Target, ribosome hibernation promoting factor from Pseudomonadota: MQIPLQVTFRDIEHSDAVETRIREKAEKLQRYYDRIMGCRVVVEMPQRHKHQGKLHSVRIDLTVPGAELVANHTQHEDVYVAIRDAFDAMSRQLEDFARKQRGEVKTHTAPGGR

Starting nanobody: QVKLEESGGGSVQTGGSLRLTCAASGRTSDLDVMGWFRQAPGKEREFVSGITLKNGDTGYADSVKGRFTISRDNAKNTVDLQMNSLKPEDTAIYYCAAIVWLPRRSPGSGSTYWGQGTQVTVSS

Computed backbone of the complex, before any changes:
């Protein structure tokens, strides 16, 4: 299954290889929840001082029925590590969301509960 | 404030085709994703297909991949779902959905708009 995905590069050049890796990671999110409505990933390089090297930041916005989940993993020299870590964080949030929605929480604190 | 209106639903025999259209009105310049969900009697609402409005990236559920095609017309603020090779299992109410991500989403608003739904019935 494919999800609608938007990848945005800020202050760095577009890379097809990076977009491909992000798509692979985003598609795996469906292992945790099957009603993902859309995913936005922002890749940026907020530090440009030559002494610190090139540090990347990755933000993920994931929309599901009743919620918007955000994962933000800051700063790594290797953009692929930043991507991995951001998606690992999102996977944990999504797994927790899915468990709560399935009624594993007794108090109806999940979005859309009755 | 965004309104979504579905059209194109109806009845067809197995193997037939239908084309659904979702028209958006209101603050449509802020929309990021449009797509379709469906709900069969006694089942949960499930994702069918979606498209990102800025870059045209598409998504499909495995059950419809290769049979359904989503497309957009940004000038008309519409999204179409071409449904080919229809099966009785495709019978459902089809809902258009739209997403606005922050910061364009108004504070206090949900991220998602839904249409009223349109019935698709596929007979044997």
């Amino acid at each position: 299954m494919q999800i609608p995905l938007q990848v945005t590069f800020r202050d760095i050049e577009h890379s097809d290889a990076v977009e491909t890796r992000i798509r692979e990671k985003a598609e795996k999110l469906q292992r945790y929840y099957d009603r993902i409505m859309g995913c936005r990933v922002v890749v940026e390089m907020p530090q440009r001082h030559k002494h610190q090297g090139k540090l990347h930041s990755v933000r993920i916005d994931l929309t599901v029925p009743g919620a918007e989940l955000v994962a933000n993993h800051t700063q790594h020299e290797d953009v692929y590590v930043a991507i991995r870590d951001a998606f690992d964080a999102m996977s944990r949030q999504l797994e927790d969301f899915a468990r709560k929605q399935r009624g594993e929480v007794k108090t109806h604190t999940a979005p859309g509960g009755r | 404030q965004v309104k979504l209106e579905e059209s194109g639903g109806g009845s067809v025999q197995t193997g037939g085709s239908l084309r659904l259209t979702c028209a958006a009105s209101g603050r449509t310049s802020d929309l990021d994703v449009m797509g379709w969900f469906r709900q069969a009697p006694g089942k949960e609402r499930e994702f069918v297909s979606g498209i990102t409005l800025k870059n045209g990236d598409t998504g499909y559920a495995d059950s419809v991949k290769g049979r359904f095609t989503i497309s957009r017309d940004n000038a008309k603020n519409t999204v179409d779902l071409q449904m080919n090779s229809l099966k009785p299992e495709d019978t459902a109410i089809y809902y258009c959905a739209a997403i606005v991500w922050l910061p364009r989403r108004s504070p206090g608003s949900g991220s998602t708009y839904w249409g009223q739904g349109t019935q698709v019935t596929v007979s044997s």

The site spans the target's N-terminal segment and neighbouring strands and loops. Nanobody Val33, Phe47 and Thr52 gather around target Pro4, while nanobody Phe37, Ile99, Thr112 and Trp114 surround target Met37. Trp101 of the nanobody's CDR3 lies across target Gln6, Gly38, Cys39 and Arg40, and nanobody Glu44 forms a salt bridge with target Arg35. Numbering is sequential along each chain, without an antibody scheme. All structures and binding effects here are model predictions, and experiments might show otherwise. Each variant is a set of changes to the nanobody, made on and compared with the incumbent, the best design so far.

The first variant is Asp57Tyr + Ile99Val. Asp57, in CDR2, hydrogen bonds to the backbone of target Leu5 and pairs with target Arg23, while Ile99, in CDR3, rests against target Met37 and Thr63. Predicted affinity falls sharply, and the starting design stays. The variant has no reliable placement on the target. Putting a bulky ring where a small charged group sat may be the cause, though the shorter side chain at 99 cannot be excluded.

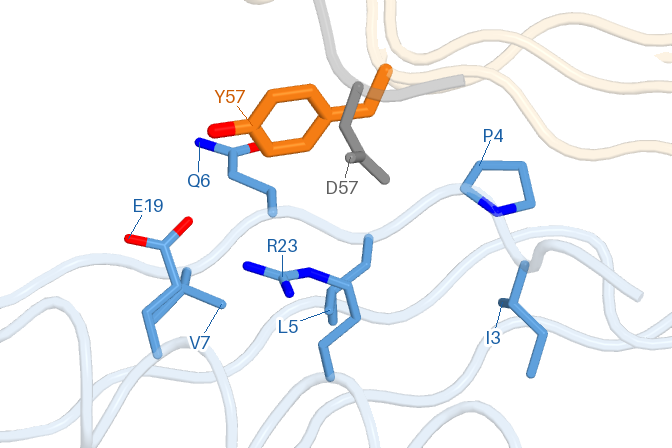
Asp57Tyr near target Leu5 and Arg23, with the old side chain in gray, the new one in orange and target residues in blue. The close-ups each come from a single predicted structure, whose polar contacts are dashed; a bond that most other predictions lack is treated as absent in the text.

Gly50Phe + Thr112Leu enlarges two residues: Gly50 in CDR2, which grazes target Pro4, and Thr112 in CDR3, which leans on target Met37. The pair lowers predicted affinity and is dropped. No dependable binding mode emerges, so it is unclear which of the added hydrophobic groups fits poorly.

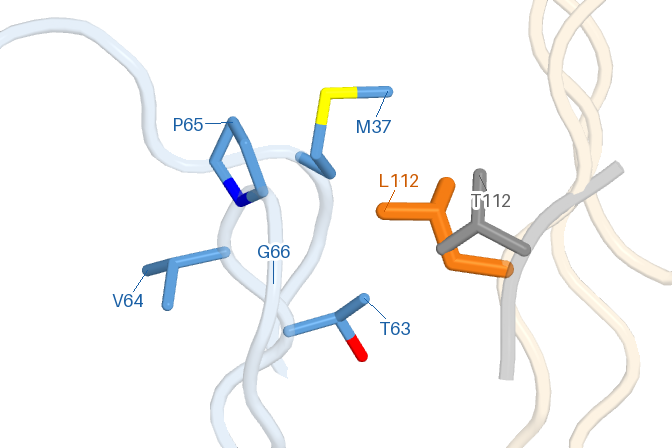
Thr112Leu beside target Met37, Thr63 and Pro65.

In Asp57Tyr + Thr112Ile, tyrosine again replaces the partner of target Leu5 and Arg23, and isoleucine replaces the threonine on target Met37. There is a large fall in predicted affinity, leaving the incumbent in place. The complex is too uncertain to read. Two steep losses now share Tyr57, which casts suspicion on it, although it is never tested alone.

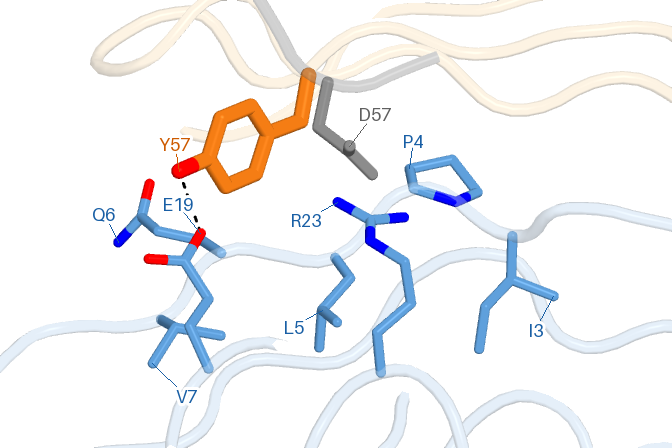
Asp57Tyr with target Pro4, Leu5, Glu19 and Arg23.

Lys54Gly + Ser111Thr alters two peripheral residues. Lys54 in CDR2 brushes target Gln6, and Ser111 in CDR3 brushes target Glu68. Predicted affinity falls steeply, and neither change is kept. The variant cannot be positioned with confidence, and such light contacts do not explain the loss. Glycine could loosen one loop, or branched threonine could distort the other.

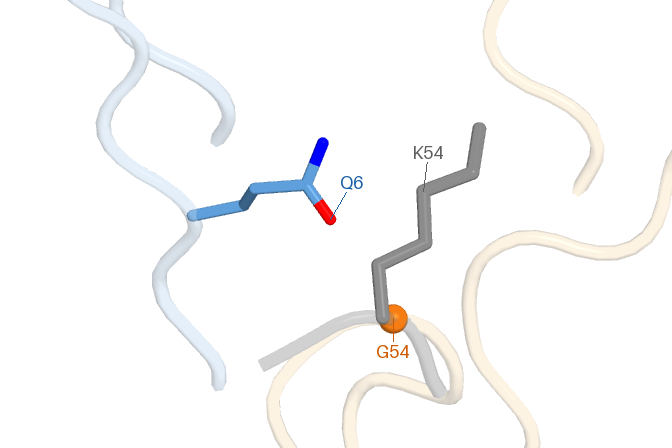
Lys54Gly next to target Gln6.

Ala97Asn + Leu102Ile stays within CDR3, where Ala97 just reaches target Met37 and the backbone of Leu102 hydrogen bonds to target Arg40. Predicted affinity is essentially unchanged, so the incumbent stands. Asn97 sits more closely against Met37, and Ile102 retains the bond to Arg40. A backbone bond can plausibly survive an exchange between such similar side chains.

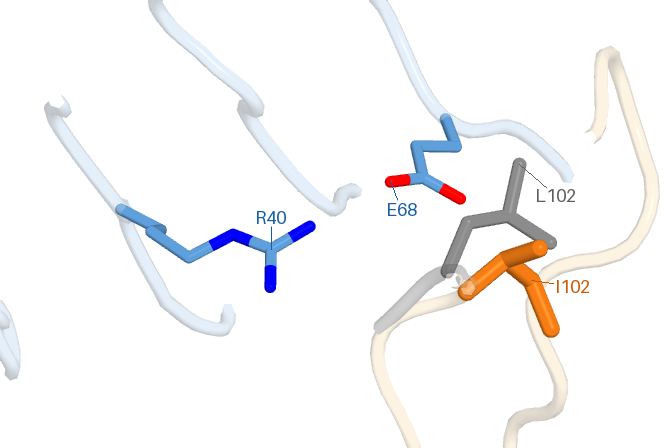
Leu102Ile with target Arg40 and Glu68.

Gly59Leu + Ser111Asn replaces a CDR2 glycine that skims target Gln2, Ile3 and Pro4, along with the serine near target Glu68. Predicted affinity falls a long way, and the variant is discarded. No trustworthy complex is obtained. There may be little room for a side chain at 59, but Asn111 could also contribute.

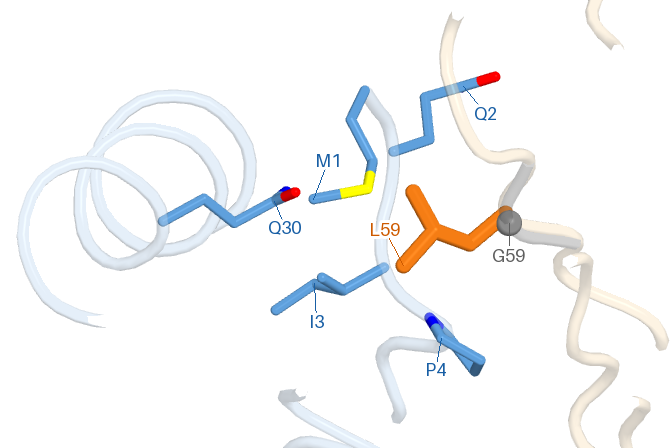
Gly59Leu, overlaid on the earlier design's pose, near target Gln2, Ile3 and Pro4.

Both changes in Thr52Val + Thr58Gln lie in CDR2. Thr52 contacts target Pro4 and Leu5, and Thr58 has only glancing contact with target Gln2 and Ile3. Predicted affinity rises, and this variant becomes the incumbent. Val52 keeps the threonine's contacts and adds target Gln6, while the backbone of Gln58 hydrogen bonds to target Gln2. Exchanging a hydroxyl for a methyl probably suits the nonpolar proline, though either change could account for the gain.

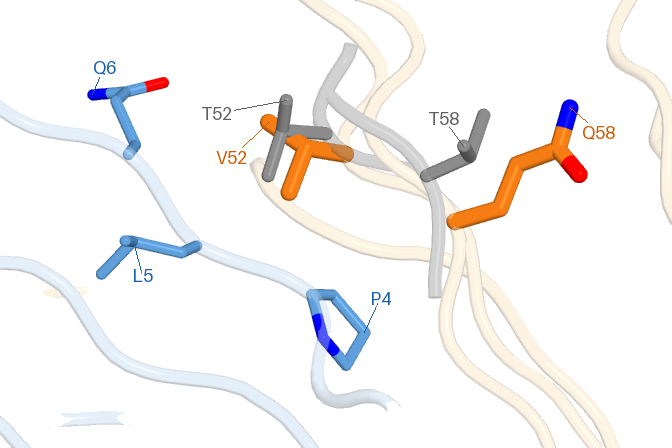
Thr52Val + Thr58Gln with target Pro4, Leu5 and Gln6.

Gly50Phe + Thr112Gln follows. In the incumbent, Gly50 lies lightly against target Pro4, and Thr112 against target Met37 and Thr63. The result is a rise in predicted affinity, and both changes are carried forward. Phe50 covers target Gln2, Ile3 and Pro4. Gln112 lies against target Met37 and Pro65 and hydrogen bonds to the backbone of target Val64 and Gly66. The nanobody shifts, bringing its Trp114 onto Pro65 and taking its Val52 off the target. Glutamine's amide can satisfy exposed backbone groups as leucine cannot, which may explain why Phe50 fares better here than with Leu112, although positions 52 and 58 also differ.

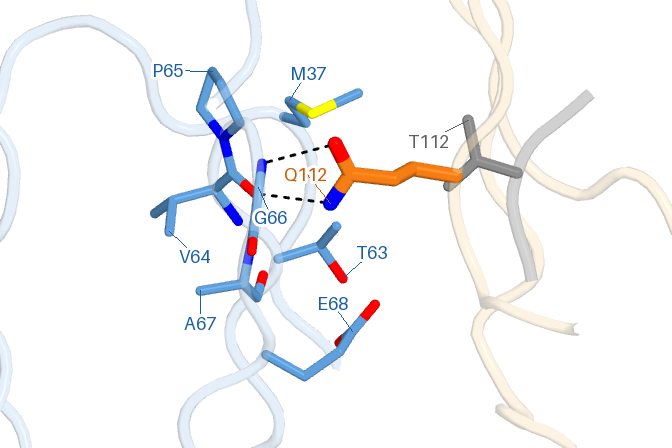
Thr112Gln beside target Met37 and the stretch from Thr63 to Glu68.

Trp101Phe + Gln112Lys changes the tryptophan lying on target Gln6 and Arg40 and the glutamine bonded to target Val64 and Gly66. Predicted affinity falls sharply, and the incumbent is retained. The model finds no convincing arrangement for this variant. Phenylalanine offers less surface than tryptophan, and lysine cannot both donate and accept hydrogen bonds as an amide does, so either could be responsible.

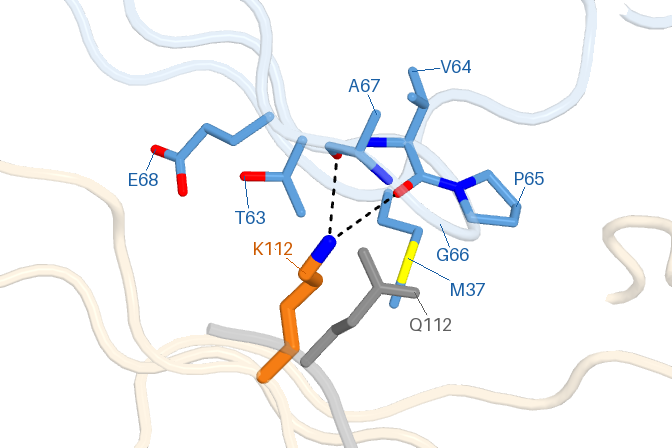
Gln112Lys with target Met37, Val64, Pro65 and Gly66.

By the time of Asp57Asn + Ile99Val, Asp57 no longer has a persistent target contact, while Ile99 still rests on target Met37 and Thr63. Predicted affinity rises, making this the new incumbent. Asn57 grazes target Arg23, Val99 preserves the isoleucine's contacts, and nanobody Val52 returns to target Pro4. With the salt bridge already gone, removing the charge presumably costs little. Valine is evidently acceptable at 99 in this setting, which points further to Tyr57 in the first variant.

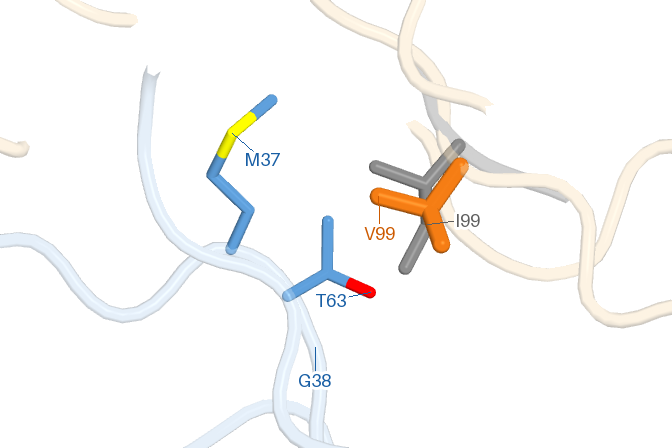
Ile99Val with target Met37, Gly38 and Thr63.

Leu102Gln + Arg104Tyr alters two CDR3 residues: Leu102, whose backbone bonds to target Arg40, and Arg104, which only brushes target Arg59. A fall in predicted affinity leaves the incumbent as it is. Tyr104 settles against target Arg10, but Gln102 loses the hydrogen bond and keeps only faint contact with Arg40. The new aromatic contact apparently does not make up for what is lost.

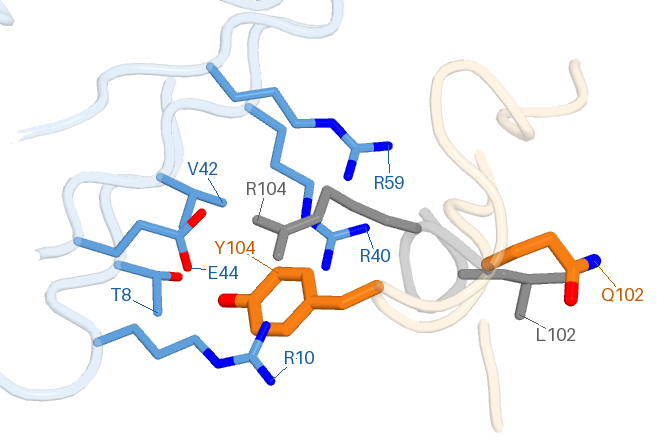
Leu102Gln + Arg104Tyr among target Arg10, Arg40 and Arg59.

Gly59Asn + Val99Asn replaces a glycine that now has no lasting target contact and the valine on target Met37 and Thr63. Predicted affinity falls markedly, and both changes are rejected. The binding geometry is unresolved. A polar amide probably suits the methionine contact less well than valine or isoleucine does, and position 59 may again need its glycine.

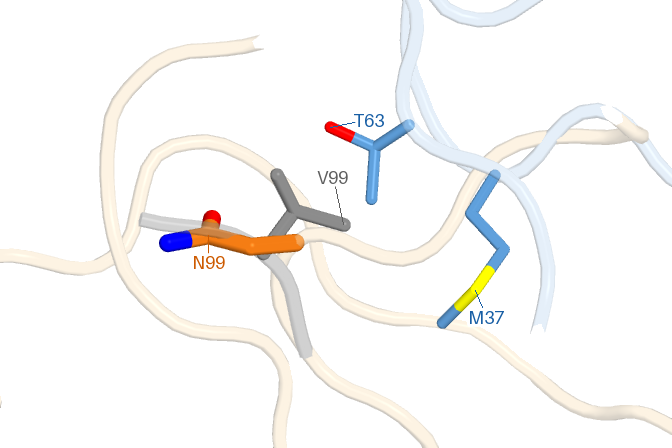
Val99Asn, overlaid on the earlier design's pose, with target Met37 and Thr63.

Leu102Pro + Pro103Arg moves a proline one place earlier in CDR3. Leu102 makes the backbone bond to target Arg40, and Pro103 has no consistent partner. Predicted affinity rises, and the variant takes over as incumbent. Pro102 keeps the bond and also contacts target Asp61. Arg103 remains free of the target, but nanobody Arg104 gains a salt bridge with target Asp11. The relocated proline may hold the loop in a shape that presents Arg104 better.

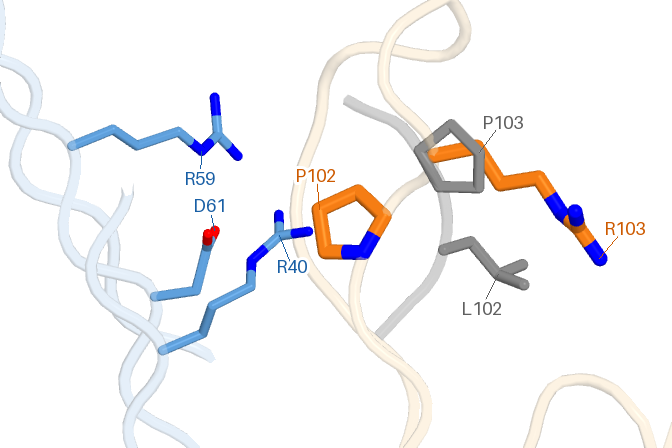
Leu102Pro + Pro103Arg near target Arg40, Arg59 and Asp61.

In Ala98Ile + Gln112Val, the alanine is only marginally in contact with target Met37. The glutamine lies against target Met37, Thr63 and Pro65, and by now hydrogen bonds to the backbone of target Val64, Gly66 and Ala67 and to Glu68. Predicted affinity falls heavily, so the incumbent holds. No credible complex is modelled. Valine cannot reproduce the amide's bonds, and isoleucine may crowd the base of CDR3.

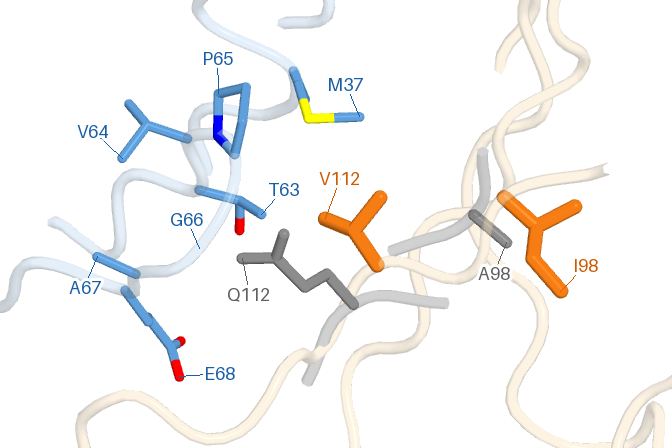
Ala98Ile + Gln112Val with target Met37 and Thr63 through Glu68.

Pro102Leu + Gln112Thr restores two starting residues, replacing the proline at target Arg40 and Asp61 and the glutamine bonded along target Val64 to Glu68. The fall in predicted affinity is large, and the reversions are not kept. The variant's placement is uncertain. Both residues served in earlier designs, so the shifted interface may have come to depend on glutamine's reach, or the loop on retaining a proline at 102 or 103.

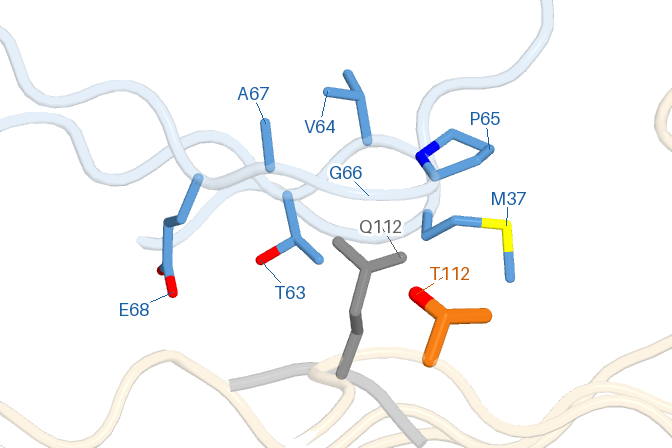
Gln112Thr with target Met37, Val64, Gly66 and Glu68.

Ala97Thr + Ser111Ala changes residues in slight contact with target Met37 and Glu68, respectively. Predicted affinity holds about level, and the incumbent remains. Thr97 fits more closely against Met37, while Ala111 still only grazes Glu68. As with Asn97, extra contact here brings no evident benefit, and the hydroxyl of Ser111 seems dispensable.

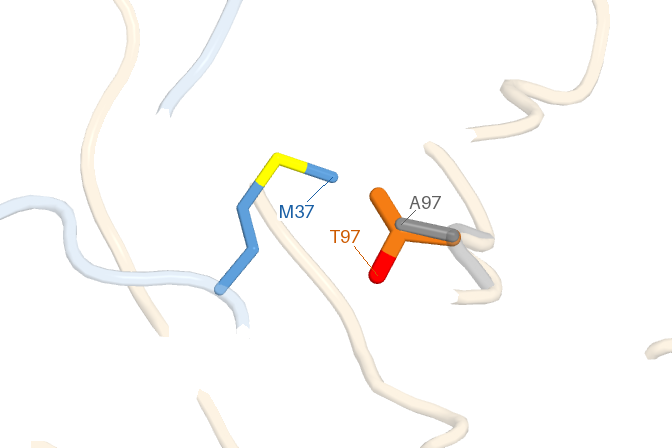
Ala97Thr beside target Met37.

The best design overall carries Gly50Phe + Thr52Val + Asp57Asn + Thr58Gln + Ile99Val + Leu102Pro + Pro103Arg + Thr112Gln. Its interface is modelled with confidence, and its predicted affinity is far above that of the starting nanobody.

Final nanobody: QVKLEESGGGSVQTGGSLRLTCAASGRTSDLDVMGWFRQAPGKEREFVSFIVLKNGNQGYADSVKGRFTISRDNAKNTVDLQMNSLKPEDTAIYYCAAVVWPRRRSPGSGSQYWGQGTQVTVSS

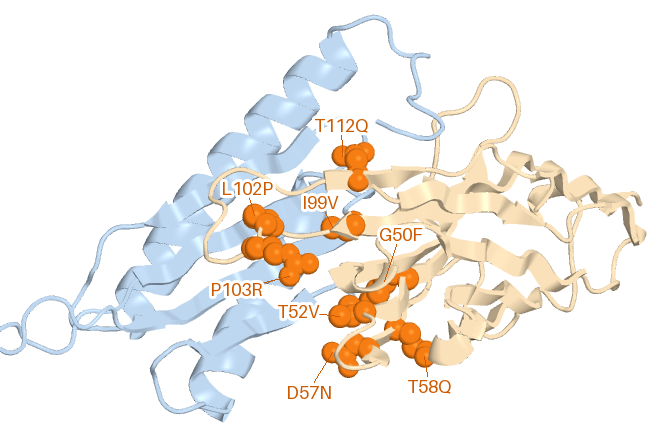
The whole final complex, with the target in pale blue, the nanobody in pale orange and side chains that differ from the start as orange spheres.

On this target, the predictions favor nonpolar cover at two spots: nanobody Val33, Phe50 and Val52 around target Pro4, and nanobody Phe37, Val99 and Trp114 around target Met37. They favor a long, neutral amide at nanobody position 112, where glutamine bonds along target Val64 to Glu68. Elsewhere in CDR3, the preferred arrangement has the broad ring of Trp101 over target Gln6 and Gly38 to Arg40, with Pro102 keeping a backbone bond to Arg40. Salt bridges join nanobody Arg104 to target Asp11, despite the nearby positive charge of target Arg10, and nanobody Glu44 to target Arg35.

Because every change came with a partner, the cautions are inferences. On the nanobody, the predictions argue against tyrosine at 57, a polar residue at 99, glutamine at 102, added bulk at 98, and aliphatic residues, lysine or a return to threonine at 112. They also favor keeping Lys54 and Gly59, while small substitutions at 97 appear to matter little.